The binder covered a largely helical surface of the target, an HTH LytTR-type domain-containing protein. This surface took in one face of the C-terminal helix and a neighbouring patch where a short helix ran through a loop into a strand. All the structures and binding effects described here were computed by a predictive model, and none was measured in a laboratory.

Target sequence: MMSVALDARNRYEDLDIKKDVIFFRLGAPGLVCFHGTNYNIRKRMTGEQIQELIHDASFFKVGSDCYVNIGRIADIENDRLYFGEKGPESKSLPVSKRNQQTLRSLISSAR

Starting binder, a nanobody (VHH): EVQLVESGGGLVQPGGSLTLSCAASGFTFSDYLLAWYRQAPGKKRELVAFISTEGVASYMDSVKGRFTISRDNAKNSVYLQMNSLRAEDTAVYYCAALRQDAAGFSWGQGTLVTVSS

Structure prediction before any mutation:
């Protein structure tokens, strides 16, 4: 179980990374930035924890340091991944044509 | 013509081990993402593990620490080492291959794994 703090200045909550995170980015050594629909959380993680995360089939690498939660992709359109409603404030990620085809196949075959 | 042929399925006791193999003909694996899926009776086909063209393995929670996916591009083969097998691992296991520019997976015919005393 991976639990993260939502905000160090507020109260501490358990976060189910595989259900709540839409994508994460690897930053400086030992730092992971988790992106939810309405929040970003940076967490210090050991190398072992990061390896377990990047080898989890819930996530797929879409950039050099960016991993998307396959189960949270709602749509792939206009070379972008969307994770819910497509509004001006919605989060989205650019995605290559090659990775779009891979993600479409993983999504359609896994669910 | 692309063909994937699975082998290695069978009957095994709980706690036992099996190695599944999948060999390809008609193409070279090096350009393909390779995956194992399984389908238990009455359930949807589900992803078990995949391994990227670069050799990075990824696993679903249900099999982490027990199963290992690997590839041997020289032999055009992908493997699934299954350890500590449980009754809930009983399923038909399918090898799948995806070229990055293709519309979908190519599938094998499946190999049955039964975990029972």
């Amino acid at each position: 179980m991976m639990s993260v703090a939502l905000d160090a200045r507020n109260r501490y909550e358990d976060l189910d990374i595989k259900k709540d995170v839409i994508f994460f980015r690897l930053g400086a050594p030992g730092l992971v930035c988790f992106h939810g629909t309405n929040y970003n959380i940076r967490k210090r993680m050991t190398g072992e924890q990061i390896q377990e995360l990047i080898h989890d089939a819930s996530f797929f690498k879409v950039g050099s340091d960016c991993y998307v939660n396959i189960g949270r992709i709602a749509d792939i359109e206009n070379d972008r991944l969307y994770f819910g409603e497509k509004g001006p404030e919605s989060k989205s990620l650019p995605v290559s044509k090659r990775n779009q085809q891979t993600l479409r196949s993983l999504i359609s075959s896994a669910r | 013509e692309v063909q994937l042929v699975e082998s290695g399925g069978g009957l095994v006791q709980p706690g036992g081990s099996l190695t599944l193999s999948c060999a390809a003909s008609g193409f070279t694996f090096s350009d393909y993402l390779l995956a194992w899926y399984r389908q238990a009776p009455g359930k949807k086909r589900e992803l078990v593990a995949f391994i990227s063209t670069e050799g990075v393995a990824s696993y679903m929670d249900s099999v982490k620490g027990r199963f290992t996916i690997s590839r041997d591009n020289a032999k055009n083969s992908v493997y699934l080492q299954m350890n500590s097998l449980r009754a809930e691992d009983t399923a038909v296991y399918y090898c799948a291959a995806l070229r990055q520019d293709a519309a979908g997976f190519s599938w094998g015919q499946g190999t049955l794994v039964t975990v029972s005393s």

Residues were numbered sequentially along each chain, not by an antibody scheme. In the starting model, the binder's CDR2 lay against target residues His55, Ala57 and Phe60, while CDR3 followed the target helix from Arg98 to Ser109. Each mutant was compared with the parent sequence, meaning the best design up to that point.

Ser58→Thr altered a CDR2 serine that rested against target Ala57. The mutant ranked far worse and could not be placed on the target with confidence. Threonine adds only a methyl group, but the resulting branch next to the backbone may have been hard to accommodate where the chains ran close together.

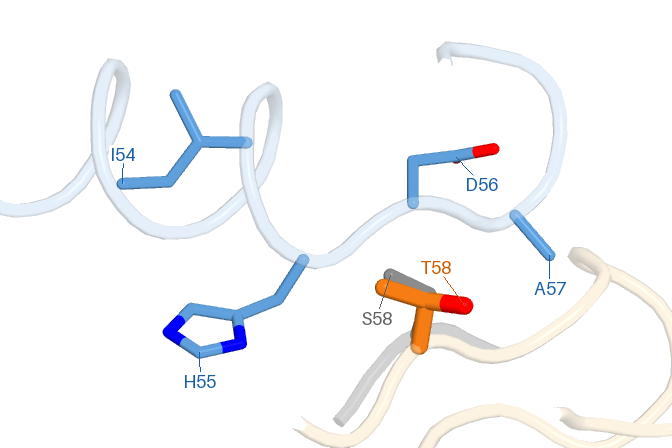
Binder Ser58→Thr beside target Ile54, His55, Asp56 and Ala57, with the old side chain in gray, the new one in orange and target residues in blue. Each close-up shows one of several predicted models, with close polar atoms joined by dashes; the description keeps to bonds found in a majority of the models.

In CDR3, Gln100→Leu replaced a side chain that lay along target Arg98 and hydrogen-bonded to it. This mutation was predicted to diminish binding. Leucine still touched Arg98 and made a backbone hydrogen bond to target Gln101, but the bond to Arg98 was gone. Either that loss or leucine's shape could have been responsible.

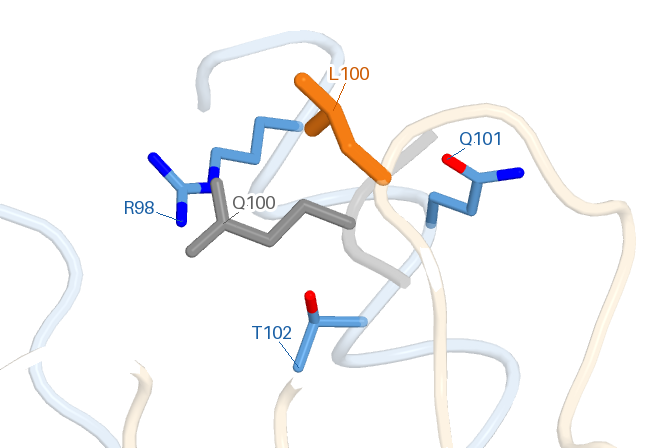
Binder Gln100→Leu with target Arg98, Gln101 and Thr102.

Asp101→Leu removed a negative charge from a CDR3 position that only grazed target Gln101. The ranking was essentially unchanged, and the parent sequence was kept. Leucine made just glancing contact with target Lys97, Arg98 and Gln101, suggesting a peripheral position where side-chain chemistry mattered little.

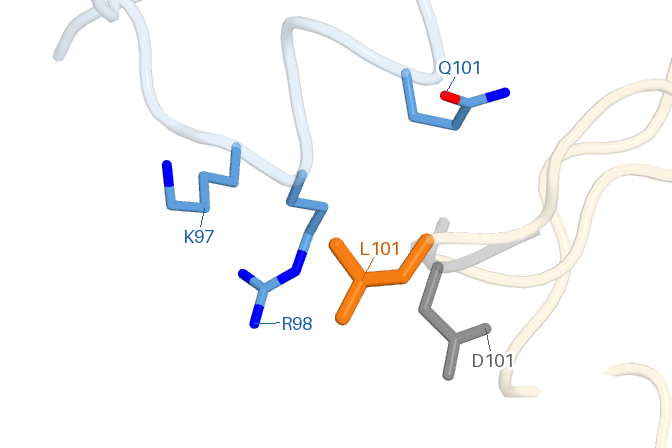
Binder Asp101→Leu with target Lys97, Arg98 and Gln101.

Tyr59→Asn changed a CDR2 residue whose backbone was hydrogen-bonded to the backbones of target His55 and Ala57. The mutant ranked worse. Those bonds persisted with asparagine, so the contacts did not explain the decline, although the aromatic ring may have helped support the binder's own structure.

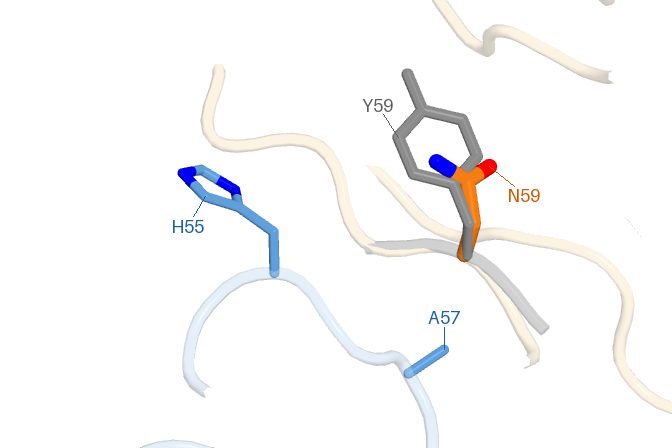
Binder Tyr59→Asn with target His55 and Ala57.

Gln100→Val put a small hydrophobic residue in place of the glutamine that hydrogen-bonded to target Arg98. Predicted binding stayed about the same, and the mutation was not carried forward. Valine leaned on Arg98 without the hydrogen bond. That bond therefore seemed dispensable, and leucine's poorer result more likely reflected its size or shape.

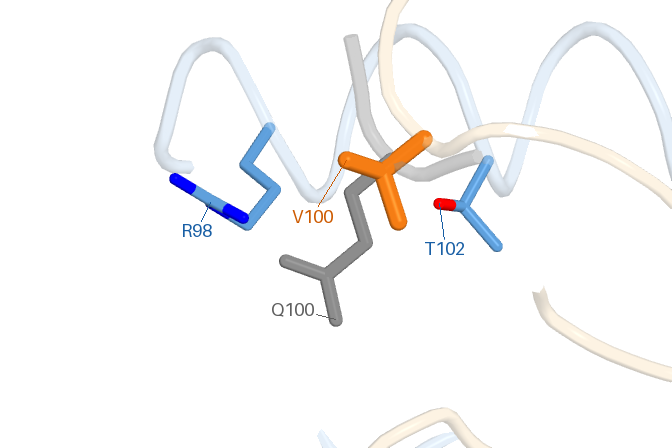
Binder Gln100→Val with target Arg98 and Thr102.

Ser58→Lys introduced a long, positively charged side chain where the binder's serine met target Ala57. It was predicted to diminish binding. Lysine nevertheless reached more of the target, hydrogen-bonding to the backbones of Ile54 and Phe59 and lying against His55, Asp56 and Ala57. The cost of confining a flexible, charged group may have outweighed these additions.

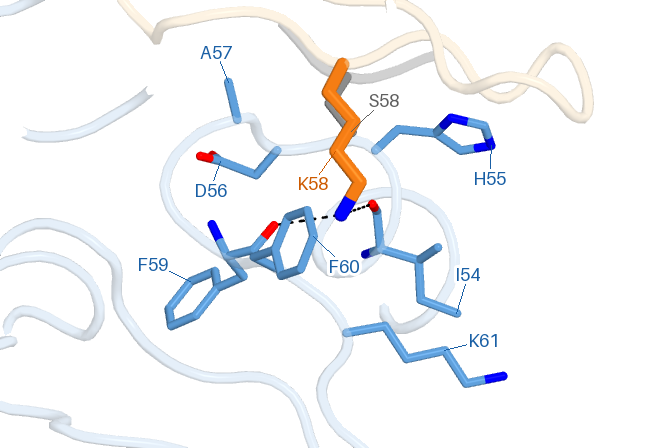
Binder Ser58→Lys with target Ile54, His55, Asp56, Ala57 and Phe59 among the surrounding residues.

Ala57→Thr and Leu98→Glu were made together. Binder Ala57 had formed a backbone hydrogen bond to target His55, and binder Leu98 had sat against Thr102 and Ser105 of the target helix. The double mutant ranked far worse, with no reliable binding arrangement. Burying a charge in place of leucine was a plausible cause, but its effect could not be separated from that of the threonine.

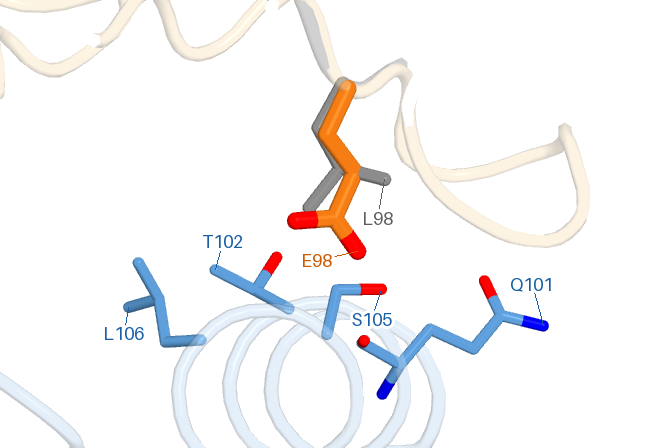
Binder Leu98→Glu, overlaid on the parent's pose, with target Gln101, Thr102, Ser105 and Leu106.

Another pair combined Leu33→Ile in CDR1 with Asp101→Leu. The original leucine lightly brushed target Phe60 and Thr102, as the aspartate did target Gln101. Together the mutations were predicted to diminish binding. Ile33 settled against target Thr102 but no longer reached Phe60, while binder Leu101 stayed marginal. Since Asp101→Leu alone had been neutral, the isoleucine was the likelier cause.

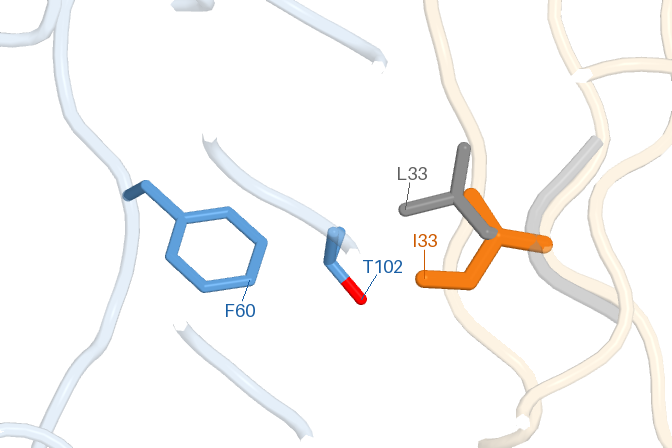
Binder Leu33→Ile with target Phe60 and Thr102.

Ser58→Lys and Tyr59→Lys placed adjacent positive charges in CDR2, where serine touched target Ala57 and the tyrosine backbone paired with target His55 and Ala57. This mutant ranked far worse, and its position on the target was uncertain. The drop exceeded that for Ser58→Lys alone, suggesting an added penalty from losing the tyrosine or from crowding like charges together.

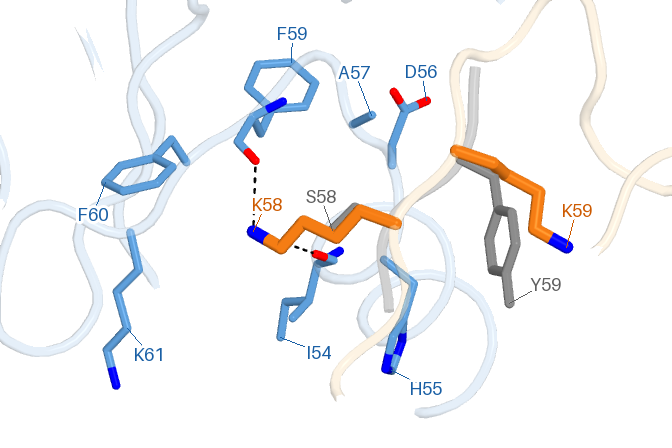
Binder Ser58→Lys and Tyr59→Lys with target Ile54 to Ala57 and Phe59 to Lys61.

Ser58→His brought an imidazole ring to the binder position next to target Ala57. The mutant ranked about level with the parent sequence, which was retained. Histidine hydrogen-bonded to the target backbone at Ile54, Asp56 and Phe59 and contacted His55 and Asp56, while binder Trp107 lost its contact with target Ser109. Size alone thus seemed not to be the obstacle at position 58, leaving threonine's branching and lysine's charge or flexibility as better explanations.

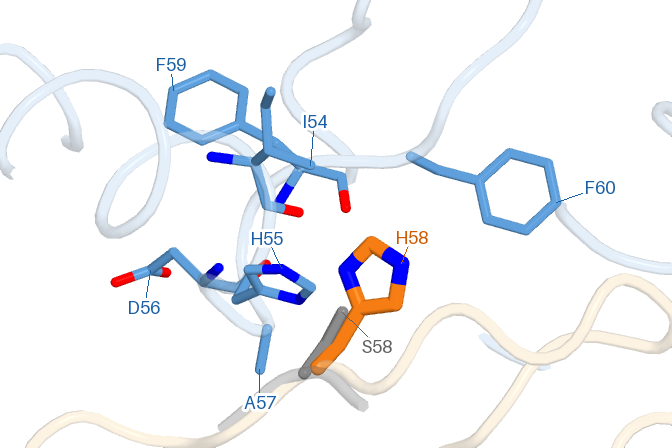
Binder Ser58→His with target Ile54 to Ala57, Phe59 and Phe60.

Leu98→Tyr enlarged the CDR3 side chain that lay against target Thr102 and Ser105. It was predicted to diminish binding sharply, and no dependable complex emerged. The space against the helix probably suited a medium aliphatic group better than a long, rigid ring with a polar tip.

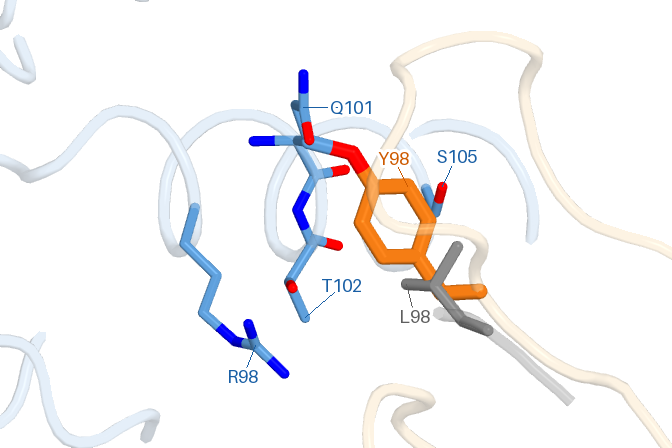
Binder Leu98→Tyr with target Arg98, Gln101, Thr102 and Ser105.

Thr53→Asp in CDR2 was paired with Ala102→His in CDR3. The threonine had no consistent partner on the target, and the alanine only skimmed target Gln101. This mutant ranked better and became the parent sequence. Asp53 formed a salt bridge with target Arg98, His102 remained at the fringe near target Gln101, and binder Trp107 parted from target Ser109. The new charge pair was the most plausible source of the gain, though neither mutation was tested alone.

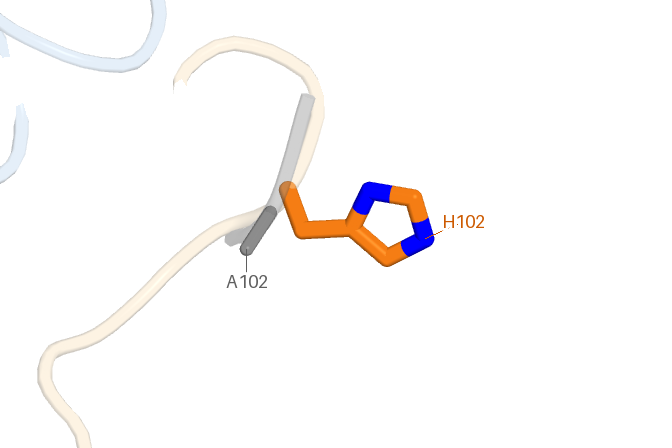
Binder Ala102→His, with no target residue near enough to be drawn.

Phe50→Val shrank a CDR2 residue whose ring pressed against target Ala57 and Phe60. Relative to the new parent sequence, the mutant ranked far worse and lacked a well-defined placement. Valine was probably too short to fill the space next to target Phe60, leaving a gap in a hydrophobic part of the interface.

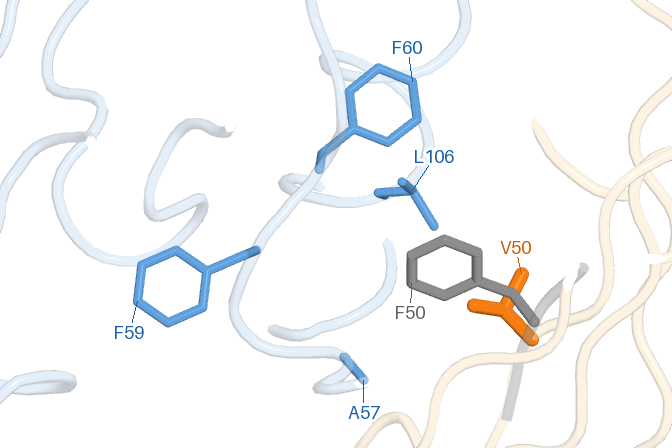
Binder Phe50→Val with target Ala57, Phe59, Phe60 and Leu106.

Val56→Phe enlarged a CDR2 residue that scarcely reached target Ile54 and His55. The mutation was predicted to boost binding and was carried forward. The ring made full contact with those residues and extended to target Lys61 and Tyr67. It likely covered a patch that valine had left open, where isoleucine, tyrosine and the aliphatic stem of lysine offered nonpolar surface.

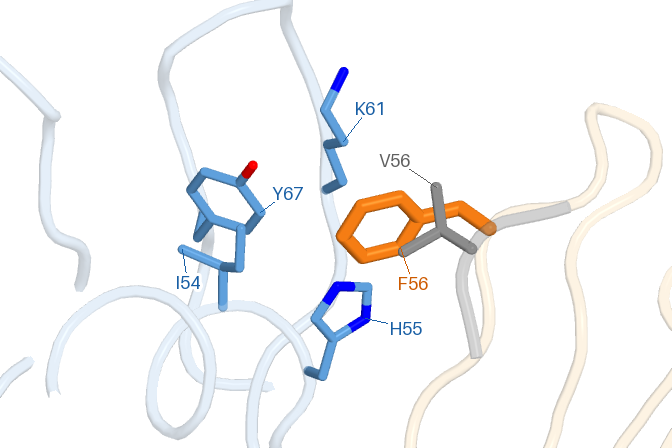
Binder Val56→Phe with target Ile54, His55, Lys61 and Tyr67.

Phe105→Ile replaced a CDR3 ring that spanned target Ser105, Leu106 and Ser109. The mutant ranked far better and became the parent sequence. Isoleucine itself touched only target Ser105, but the contacts around it shifted. Binder Leu98 moved from target Thr102 to Leu106, which binder Phe50 ceased to touch. Binder Gln100 regained a hydrogen bond to target Arg98 that the preceding parent had lacked, and the backbone of binder Ala103 bonded to target Gln101. The smaller side chain may have allowed CDR3 as a whole to sit better along the helix.

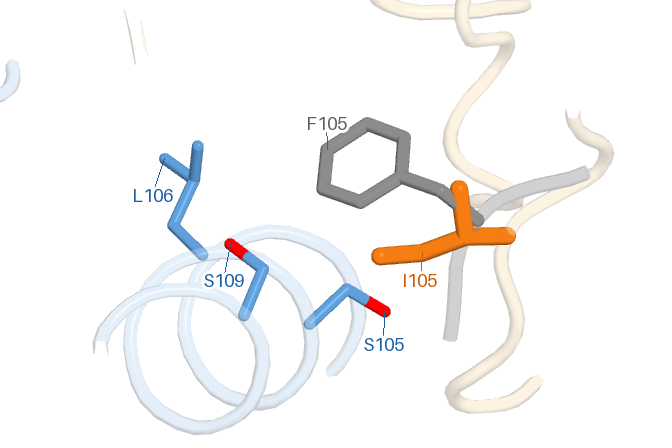
Binder Phe105→Ile with target Ser105, Leu106 and Ser109.

Asp101→Glu lengthened the acidic binder residue lying at the edge of target Gln101. Predicted binding hardly moved, and aspartate was kept. Glutamate made the same faint contact, and binder Phe50 again touched target Leu106. As with leucine, the result pointed to a tolerant position.

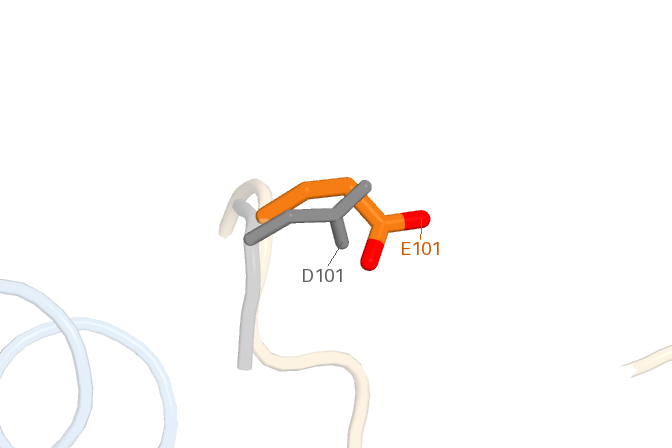
Binder Asp101→Glu, with no target residue close enough to be shown.

Ala103→Thr modified a CDR3 residue that rested on target Arg104 and bonded through its backbone to target Gln101. The mutant ranked about the same and was not adopted. Threonine preserved these interactions and added a side-chain hydrogen bond to Gln101. Such a bond may have brought little net benefit because both groups could otherwise bond to water.

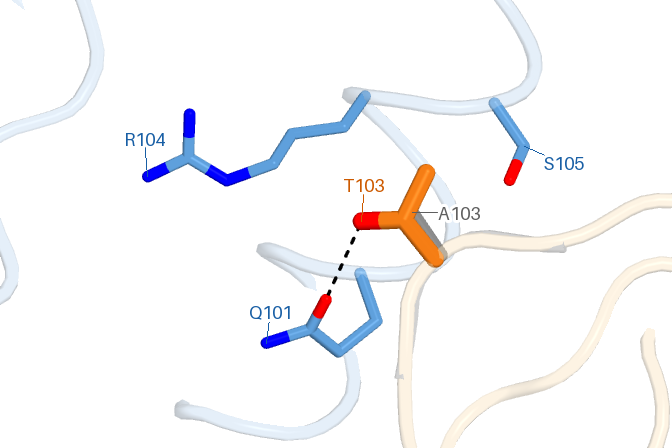
Binder Ala103→Thr with target Gln101, Arg104 and Ser105.

The best design overall carried Thr53→Asp, Val56→Phe, Ala102→His and Phe105→Ile. It ranked far better than the starting nanobody, and its interface was predicted with confidence.

Final sequence: EVQLVESGGGLVQPGGSLTLSCAASGFTFSDYLLAWYRQAPGKKRELVAFISDEGFASYMDSVKGRFTISRDNAKNSVYLQMNSLRAEDTAVYYCAALRQDHAGISWGQGTLVTVSS

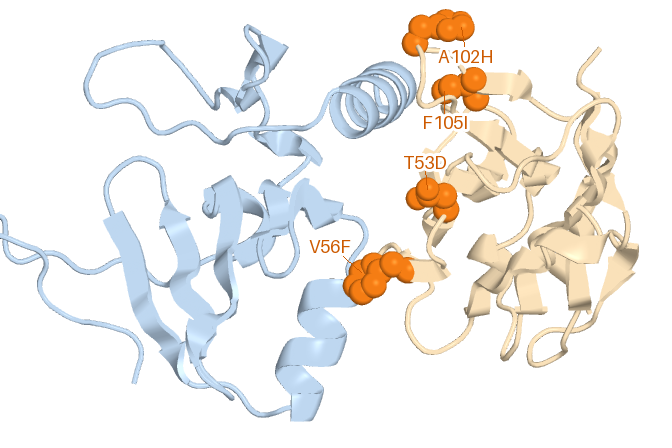
The whole final complex, with the target in pale blue, the binder in pale orange and the side chains that differ from the start as orange spheres.

Taken together, the predictions favored a binder whose CDR2 presented aromatic rings at positions 50 and 56, the first against target Ala57 and Phe60 and the second against target Ile54, His55, Lys61 and Tyr67. They also favored keeping binder Tyr59, whose backbone paired with target His55 and Ala57, with serine or histidine beside it at position 58. Along the target helix, medium aliphatic side chains were preferred: binder Leu98 against Ser105 and Leu106, binder Ile105 against Ser105, and probably binder Leu33 between Thr102 and the nearby Phe60. An acidic residue at binder position 53 appeared to suit target Arg98, although it was only tested alongside His102. In the framework, binder Tyr37 hydrogen-bonded to target Ser109, and binder Asp61 and Lys64 formed salt bridges with target Lys18 and Asp56, respectively, but these positions were never varied.

The substitutions tried singly at binder positions 101 and 103 made little difference, as did valine at 100, and extra hydrogen bonds did not by themselves improve the ranking. The predictions disfavored valine at binder position 50, threonine or lysine at 58, loss of the tyrosine at 59, leucine at 100, the bulky rings tried at 98 and 105, and probably a negative charge at 98.